Side-chain edits in a nanobody designed against ribosomal protein bS6

The target was the small ribosomal subunit protein bS6 from Verrucomicrobiota, possibly a single domain of it, with the sequence: MKRYEGLFILNGSITKEDTIKEVIEKITQEIIAVGGRVETIQKMDKRPFARVANKKHTSGYYVNFVFECQPTVLANLRNKFAFDEQIFRIIFTCASKKSLAVANEEKQKQ

The starting binder was a 120-residue nanobody (VHH), with the sequence: QVQLQESGGGLVQPGGSLRLSCAASGSIDRILGMGWYRQAPGKQREQVATITRGGSIYYADSVKGRFTISRDNAKNTVYLQMNSLKPEDTAVYYCNAQLWKNLSPVEESWGQGTQVTVSS

A model of the two together, with the target as the first chain:
Amino acid sequence: MKRYEGLFILNGSITKEDTIKEVIEKITQEIIAVGGRVETIQKMDKRPFARVANKKHTSGYYVNFVFECQPTVLANLRNKFAFDEQIFRIIFTCASKKSLAVANEEKQKQ
Amino acid sequence: QVQLQESGGGLVQPGGSLRLSCAASGSIDRILGMGWYRQAPGKQREQVATITRGGSIYYADSVKGRFTISRDNAKNTVYLQMNSLKPEDTAVYYCNAQLWKNLSPVEESWGQGTQVTVSS
């Protein structure tokens, strides 16, 4: 098991909060389905794209996931969303260097 | 706010079968996935099988082909059918639920555990 961050950029045409929640639940369920474990879901602001390659897509809704999975399943996870029109882009990075921030947040809740 | 009740553990001979049950109650609308973990003496807790709300299933390699996870939505109950049991399957089996609200972090709920013993 290794710890990752996944930045999911949702299609900017999604404007309803309930639809955003449903997409977040779908992503979480797919992480679970590959044997992963989700630690944190961070909703971020809707942001205009800094560079617009397609004028139909001028913004996106950003959601960051902190999760654990076997490194060998990341390609399967990426492939599960490859044809999902609700998810415009996914960026996975290693999260091992940022584990202290999550641990400090949990301690402060005591 | 989610309670998990396990049942079905016990003593069985090698090659035998057991069926574990885990009933969920409380705020069940927040459950994104349910499954089973196990812990043998002196070993780390390991994932056995998980089923998501959408019906996707994960199995650990050590149990594929022998164990089957299923769900009864009307009863909010998840089952683990364990066939062809081996002494290596001896462990305390824990039911687990992964829960999501609008807020971080993702929460988990655990059962108390049920002992499965496969006598050689």
């Amino acid at each position: 098991m290794k710890r990752y961050e996944g930045l999911f950029i949702l299609n900017g045409s999604i404007t309803k909060e309930d639809t955003i929640k449903e997409v977040i639940e779908k992503i979480t369920q797919e992480i679970i389905a590959v044997g992963g474990r989700v630690e944190t879901i961070q909703k971020m602001d809707k942001r205009p794209f800094a560079r617009v390659a397609n004028k139909k897509h001028t913004s996106g809704y950003y959601v960051n996931f902190v999760f654990e999975c076997q490194p060998t399943v990341l390609a399967n996870l990426r492939n599960k969303f490859a044809f999902d029109e609700q998810i415009f882009r996914i960026i996975f990075t290693c999260a091992s260097k940022k584990s202290l921030a999550v641990a400090n947040e949990e301690k402060q809740k005591q | 706010q989610v309670q998990l009740q396990e049942s079905g553990g016990g003593l069985v001979q090698p090659g035998g079968s057991l069926r574990l049950s885990c009933a969920a109650s409380g705020s069940i609308d927040r459950i994104l996935g349910m499954g089973w973990y196990r812990q043998a003496p002196g070993k780390q807790r390991e994932q056995v099988a998980t089923i998501t709300r959408g019906g996707s299933i994960y199995y650990a390699d050590s149990v594929k082909g022998r164990f089957t996870i299923s769900r009864d939505n009307a009863k909010n109950t998840v089952y683990l059918q364990m066939n062809s049991l081996k002494p290596e399957d001896t462990a305390v089996y824990y039911c687990n639920a992964q829960l999501w609200k609008n807020l971080s972090p993702v929460e988990e709920s655990w059962g108390q555990g049920t002992q499965v013993t496969v006598s050689s």

The site comprised a target helix bearing I24, E25, K26, T28, Q29, I32, A33 and V34, a loop at G35 and G36, and a strand from R37 to I41, together with E105 in another helix. The binder's CDR1 and CDR2 lay mainly against the first helix, while CDR3 ran along the strand. Residues are numbered sequentially along each chain, without an antibody numbering scheme.

All structures and effects described here were computed by comparing predicted interfaces, and none was measured. Each variant carried edits to the binder and was compared with the template, the best design up to that point.

The predicted effect of L32K+E108R on binding was strongly detrimental. In the template, L32 of CDR1 rested against target E25, T28 and Q29, and E108 of CDR3 formed a salt bridge with target R37. The variant could not be placed reliably on the target. An arginine at 108 would face a like charge, and a lysine at 32 would bring charge into a packed surface, but the two effects could not be separated.

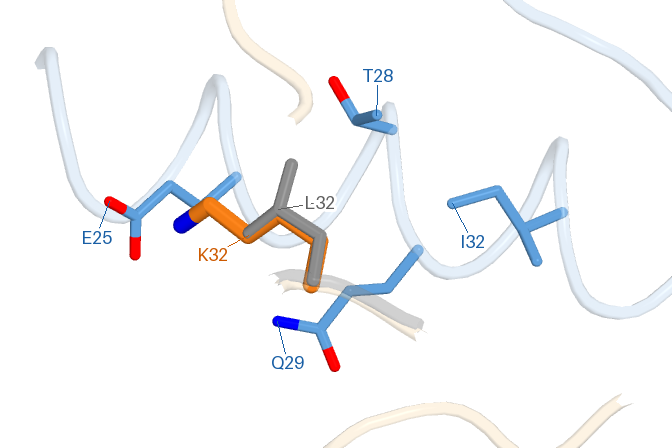
L32K laid onto the template's pose near target E25, T28, Q29 and I32, with the old side chain in gray, the new one in orange and target residues in blue. Here and below, any dashes link polar atoms that lie close in one sampled model; a bond that most other predictions lack is treated as absent in the text.

In the model, S56T appeared unfavorable to binding. S56 of CDR2 only grazed target A33, yet the threonine variant had no dependable pose. Its extra methyl group may have been awkward to accommodate, although so marginal a contact does not explain the loss.

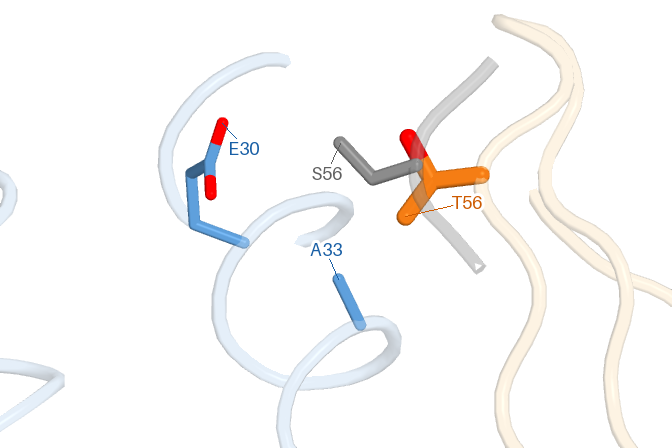
S56T beside target E30 and A33.

For E108D, the predicted outcome was essentially no change in affinity. Aspartate is one methylene shorter than glutamate but still formed the salt bridge with target R37, suggesting some latitude in the length of the acid. The template kept E108.

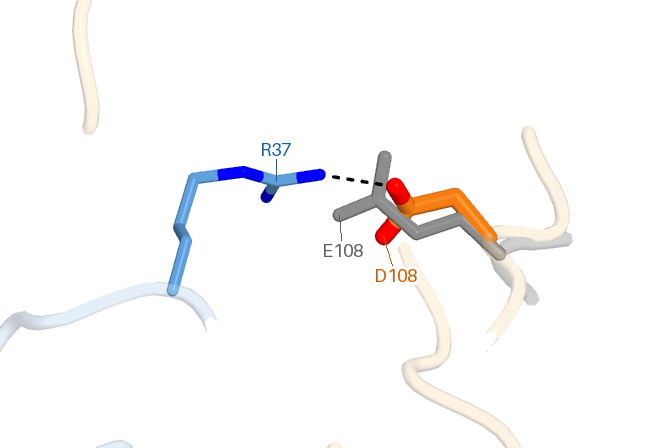
E108D beside target R37.

The model suggested that Y58Q+V106Y severely hindered recognition of the target. Y58 of CDR2 had covered target V34 and G35, while V106 of CDR3 had packed against target V38 and I41 and shared a backbone hydrogen bond with E39. No convincing complex remained. Removing a ring from the first position or crowding one into the second could each have been responsible.

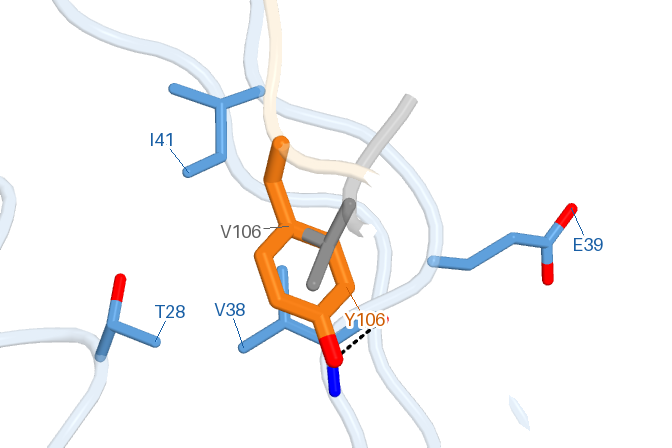
V106Y among target T28, V38, E39 and I41.

The T52N+R53K variant was predicted to bind about as strongly as the template. In CDR2, T52 had packed against target Q29, I32 and A33. Asparagine gave up A33 but added a hydrogen bond to the Q29 backbone. Its neighbor R53 had formed a salt bridge with target E25, whereas K53 lay against Q29 instead. Binder Q98 in CDR3 also gained packing with target R37 and a hydrogen bond to the V38 backbone. Gains and losses may have cancelled, and the pair was not retained.

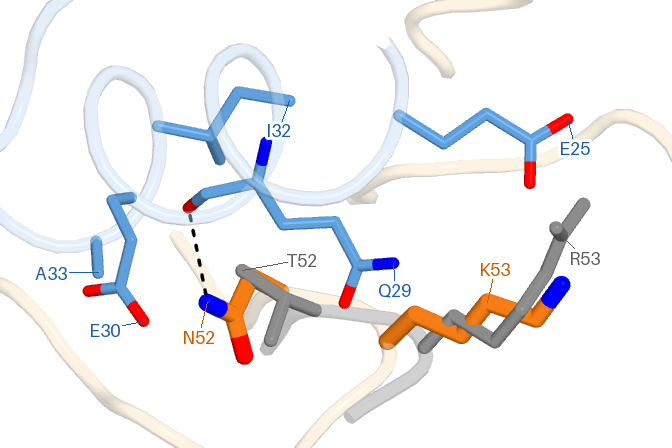
T52N+R53K near target E25, Q29, E30, I32 and A33.

The computed effect of V106I on binding was neutral. Isoleucine, which is hydrophobic and β-branched like valine, still packed against target V38 and I41. The backbone hydrogen bond with target E39 disappeared, however, as did a contact between binder W100 and target K21. The extra carbon brought no evident benefit, and V106 stayed.

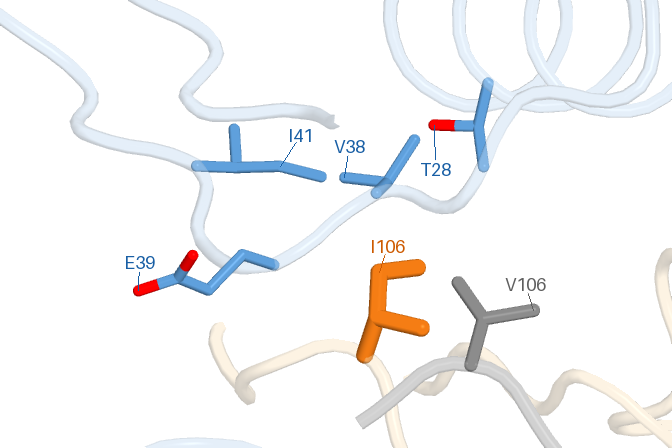
V106I among target T28, V38, E39 and I41.

Placed in the template, Y58K seemed highly unfavorable to predicted binding. The tyrosine's packing against target V34 and G35 gave way to an unreliable pose, and this single edit showed that position 58 was sensitive on its own. Glycine leaves the target backbone exposed, and a flat ring probably covers such a surface better than a flexible, charged chain.

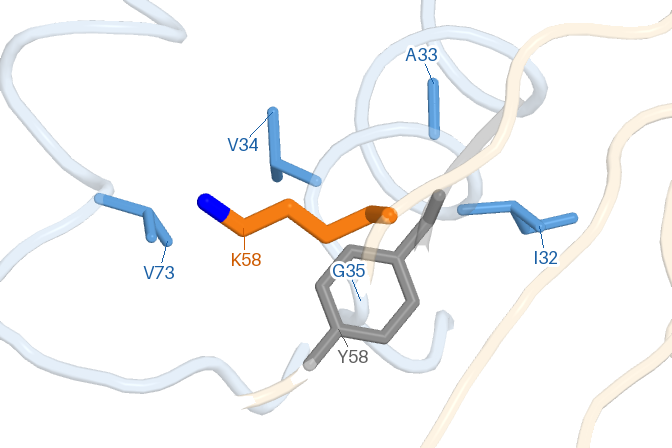
Y58K near target I32, A33, V34, G35 and V73.

With G33K+Y58S, the prediction was a large loss of affinity. G33 of CDR1 had lightly touched target I32, so a lysine there may have lacked room, while serine at 58 was too small to replace the ring against target V34 and G35. The model found no secure placement, and neither edit could be singled out.

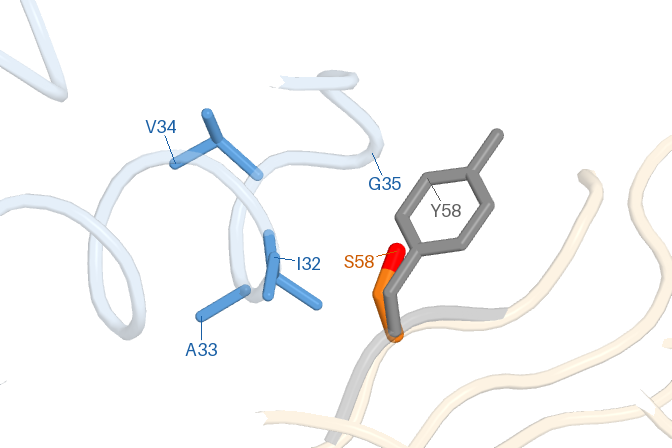
Y58S laid onto the template's pose near target I32, A33, V34 and G35.

According to the model, Y58N+N102W greatly impaired recognition. N102 of CDR3 had made only glancing contact with target K21 and K43, and without a trustworthy pose the fit of the tryptophan could not be judged. Losing the tyrosine over target V34 and G35 may have sufficed, since every variant lacking it fared similarly.

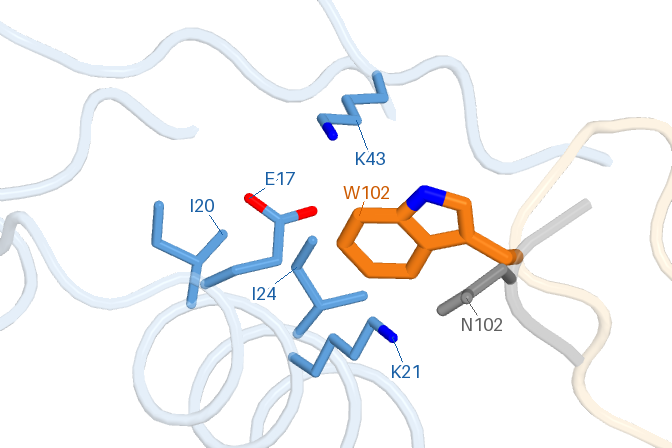
N102W near target E17, I20, K21, I24 and K43.

The modelled interaction of the L32Y+G33Y variant was far weaker than that of the template. Two aromatic rings replaced the leucine against target E25, T28 and Q29 and the glycine beside target I32, and the binding mode became uncertain. CDR1 plausibly lay too close to the helix for so much bulk, though the individual edits were not resolved.

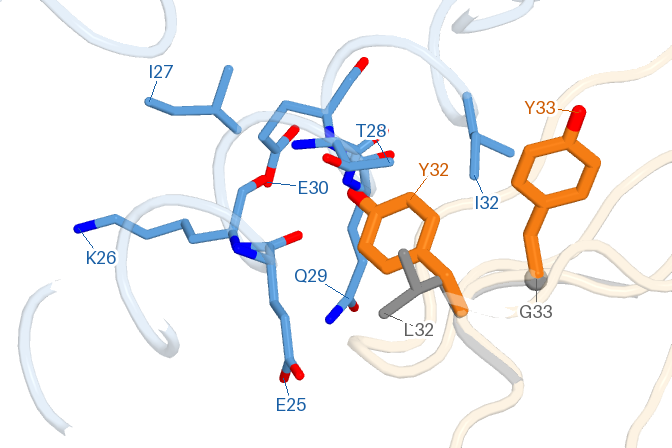
L32Y+G33Y laid onto the template's pose along target E25 to E30 and I32.

The effect of E108L on predicted binding was detrimental. Leucine resembles glutamate in size but cannot form a salt bridge with target R37, and the variant lacked a well-defined pose. Together with the tolerance of aspartate, this implied that negative charge was the useful property at 108.

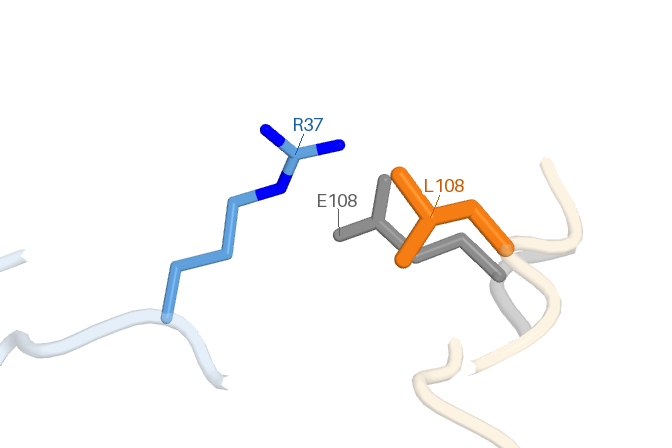
E108L laid onto the template's pose beside target R37.

R53F likewise appeared unfavorable to binding in the model. Phenylalanine could not replace the salt bridge with target E25, and no reliable complex was obtained. Because the T52N+R53K variant had lost that bridge without a net penalty, the cause may also have involved setting a rigid, nonpolar ring against a polar face of the helix.

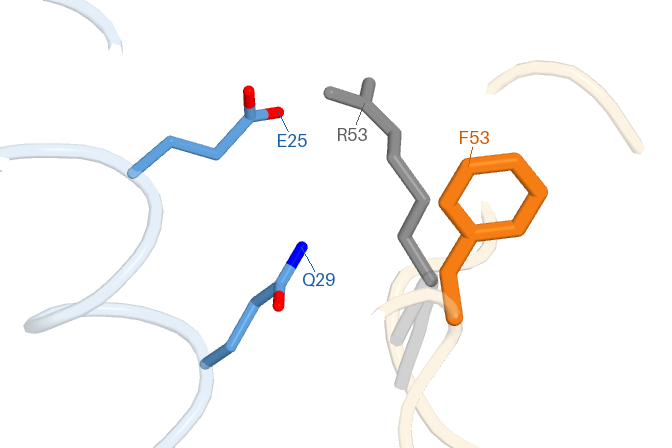
R53F near target E25 and Q29.

For I28T+G54R, the predicted outcome was a gain of affinity. Position 28 of CDR1 made no persistent target contact with either residue. In CDR2, R54 preserved the glycine's backbone hydrogen bond to target Q29 and added packing against K26 and Q29, while binder R53 gained its own backbone hydrogen bond to Q29. The long arginine side chain offered the more visible explanation, but an indirect contribution from T28 could not be excluded. Both edits entered the template.

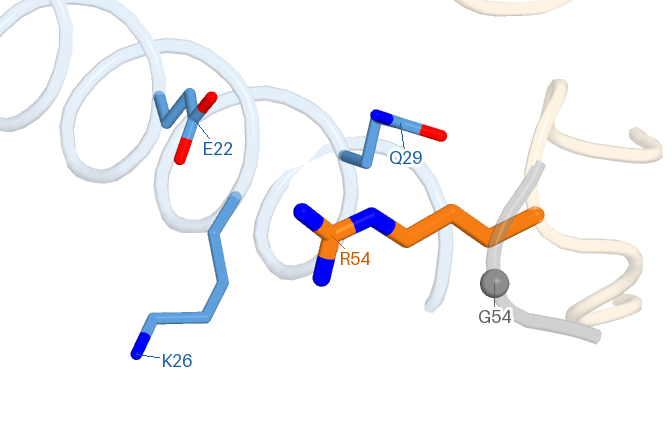
G54R near target E22, K26 and Q29.

The model suggested that R53K+P105R enhanced recognition of the target. K53 retained both the salt bridge with target E25 and the backbone hydrogen bond to Q29. P105 of CDR3 had scarcely reached target E39 and T40, whereas R105 packed against T40. Binder S104 now paired with target I41 backbone to backbone, replacing its earlier hydrogen bond, and binder Q98 bonded to the backbone of target G36. Contacts from binder L32 to target T28 and from binder W100 to target I24 were lost. Removing proline may have let CDR3 follow the strand more closely, though the gain belonged to the pair, and both edits were carried forward.

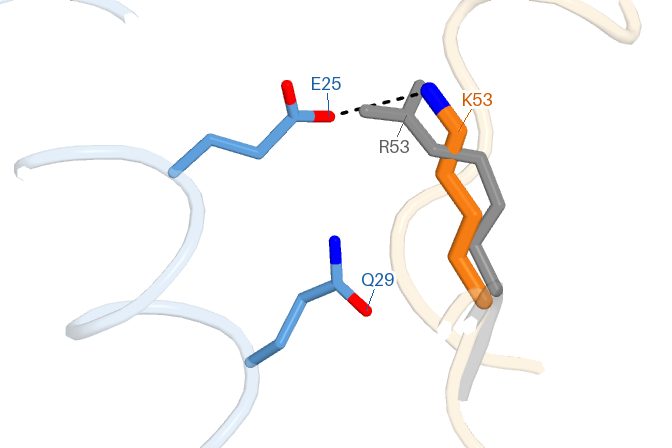
R53K near target E25 and Q29.

The interaction made by the T52N variant gained predicted strength over this template. Asparagine again surrendered the contact with target A33 and kept its packing against Q29 and I32, but it now hydrogen-bonded to both the backbone and the side chain of Q29. Binder L32 regained target T28 and added a backbone hydrogen bond to Q29, and binder Q98 packed against target R37. In exchange, binder L32 and W100 left target E25, and R54 lost its backbone bond to Q29. An amide can both donate and accept hydrogen bonds, which probably suited the glutamine opposite. The edit was adopted, and its earlier neutral showing alongside R53K suggested that its value depended on the surrounding residues.

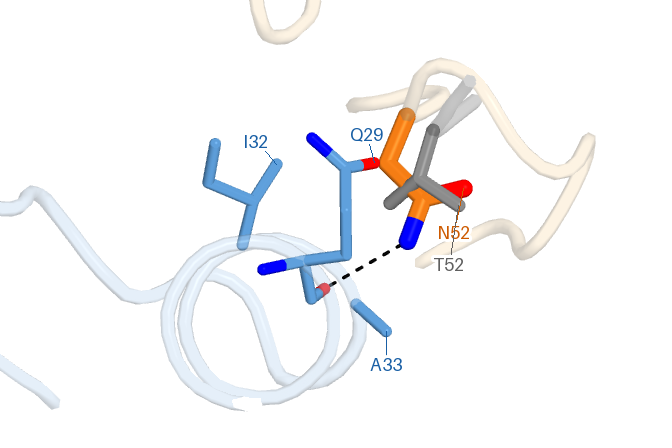
T52N beside target Q29, I32 and A33.

The predicted effect of S104N on binding was neutral. This CDR3 position kept its main-chain pairing with target I41, and asparagine added a further hydrogen bond to the I41 backbone. That bond brought no clear advantage, perhaps because it merely replaced one with water, and the template kept S104.

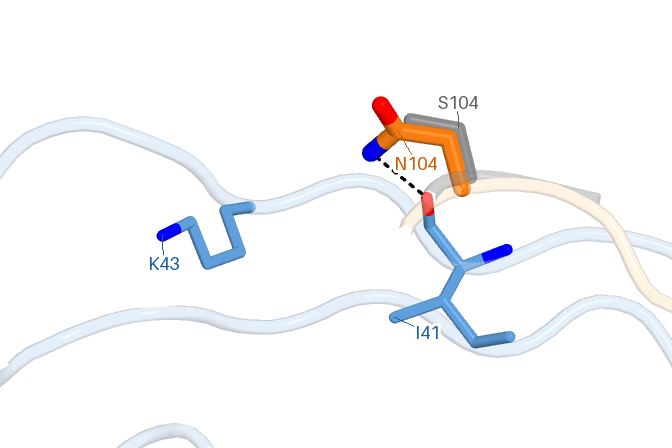
S104N near target I41 and K43.

The best design overall carried I28T+T52N+R53K+G54R+P105R. Its interface was modelled with confidence, and it was predicted to bind far better than the starting nanobody. Its sequence was: QVQLQESGGGLVQPGGSLRLSCAASGSTDRILGMGWYRQAPGKQREQVATINKRGSIYYADSVKGRFTISRDNAKNTVYLQMNSLKPEDTAVYYCNAQLWKNLSRVEESWGQGTQVTVSS

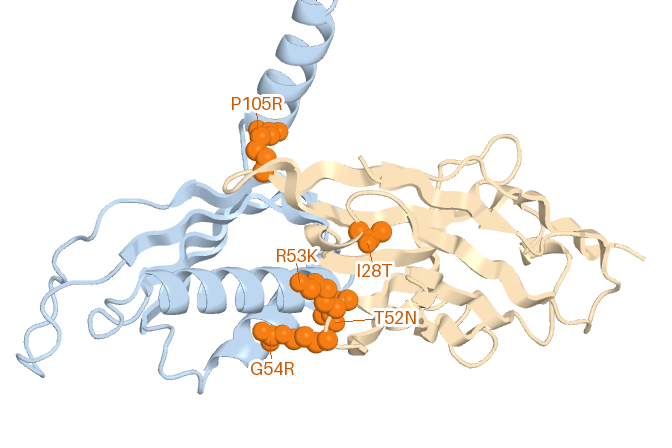
The final complex, with the target in pale blue, the binder in pale orange and the side chains that differ from the start as orange spheres.

Taken together, the predictions favored a binder that gripped both the helix and the strand. On the helix, target Q29 was the focus, engaged by binder L32, an amide at 52, a basic residue at 53 that also paired with target E25, and an arginine at 54 that also reached target K26. Over the target loop, the model preferred tyrosine at 58 against V34 and G35, with framework Q47 also contacting G35. Along the strand, it favored an acid at 108 for target R37, valine or isoleucine at 106 against V38, and backbone pairing from binder S104 and V106. Binder Q98, W100 and R105 completed this surface, although their roles were never tested singly.

The predictions argued against replacing Y58 with small polar or charged residues, removing the negative charge at 108, placing phenylalanine at 53 or threonine at 56. Large or charged replacements at binder positions 32 and 33, and tyrosine at 106, also merited caution, though these were seen only in combination with other edits.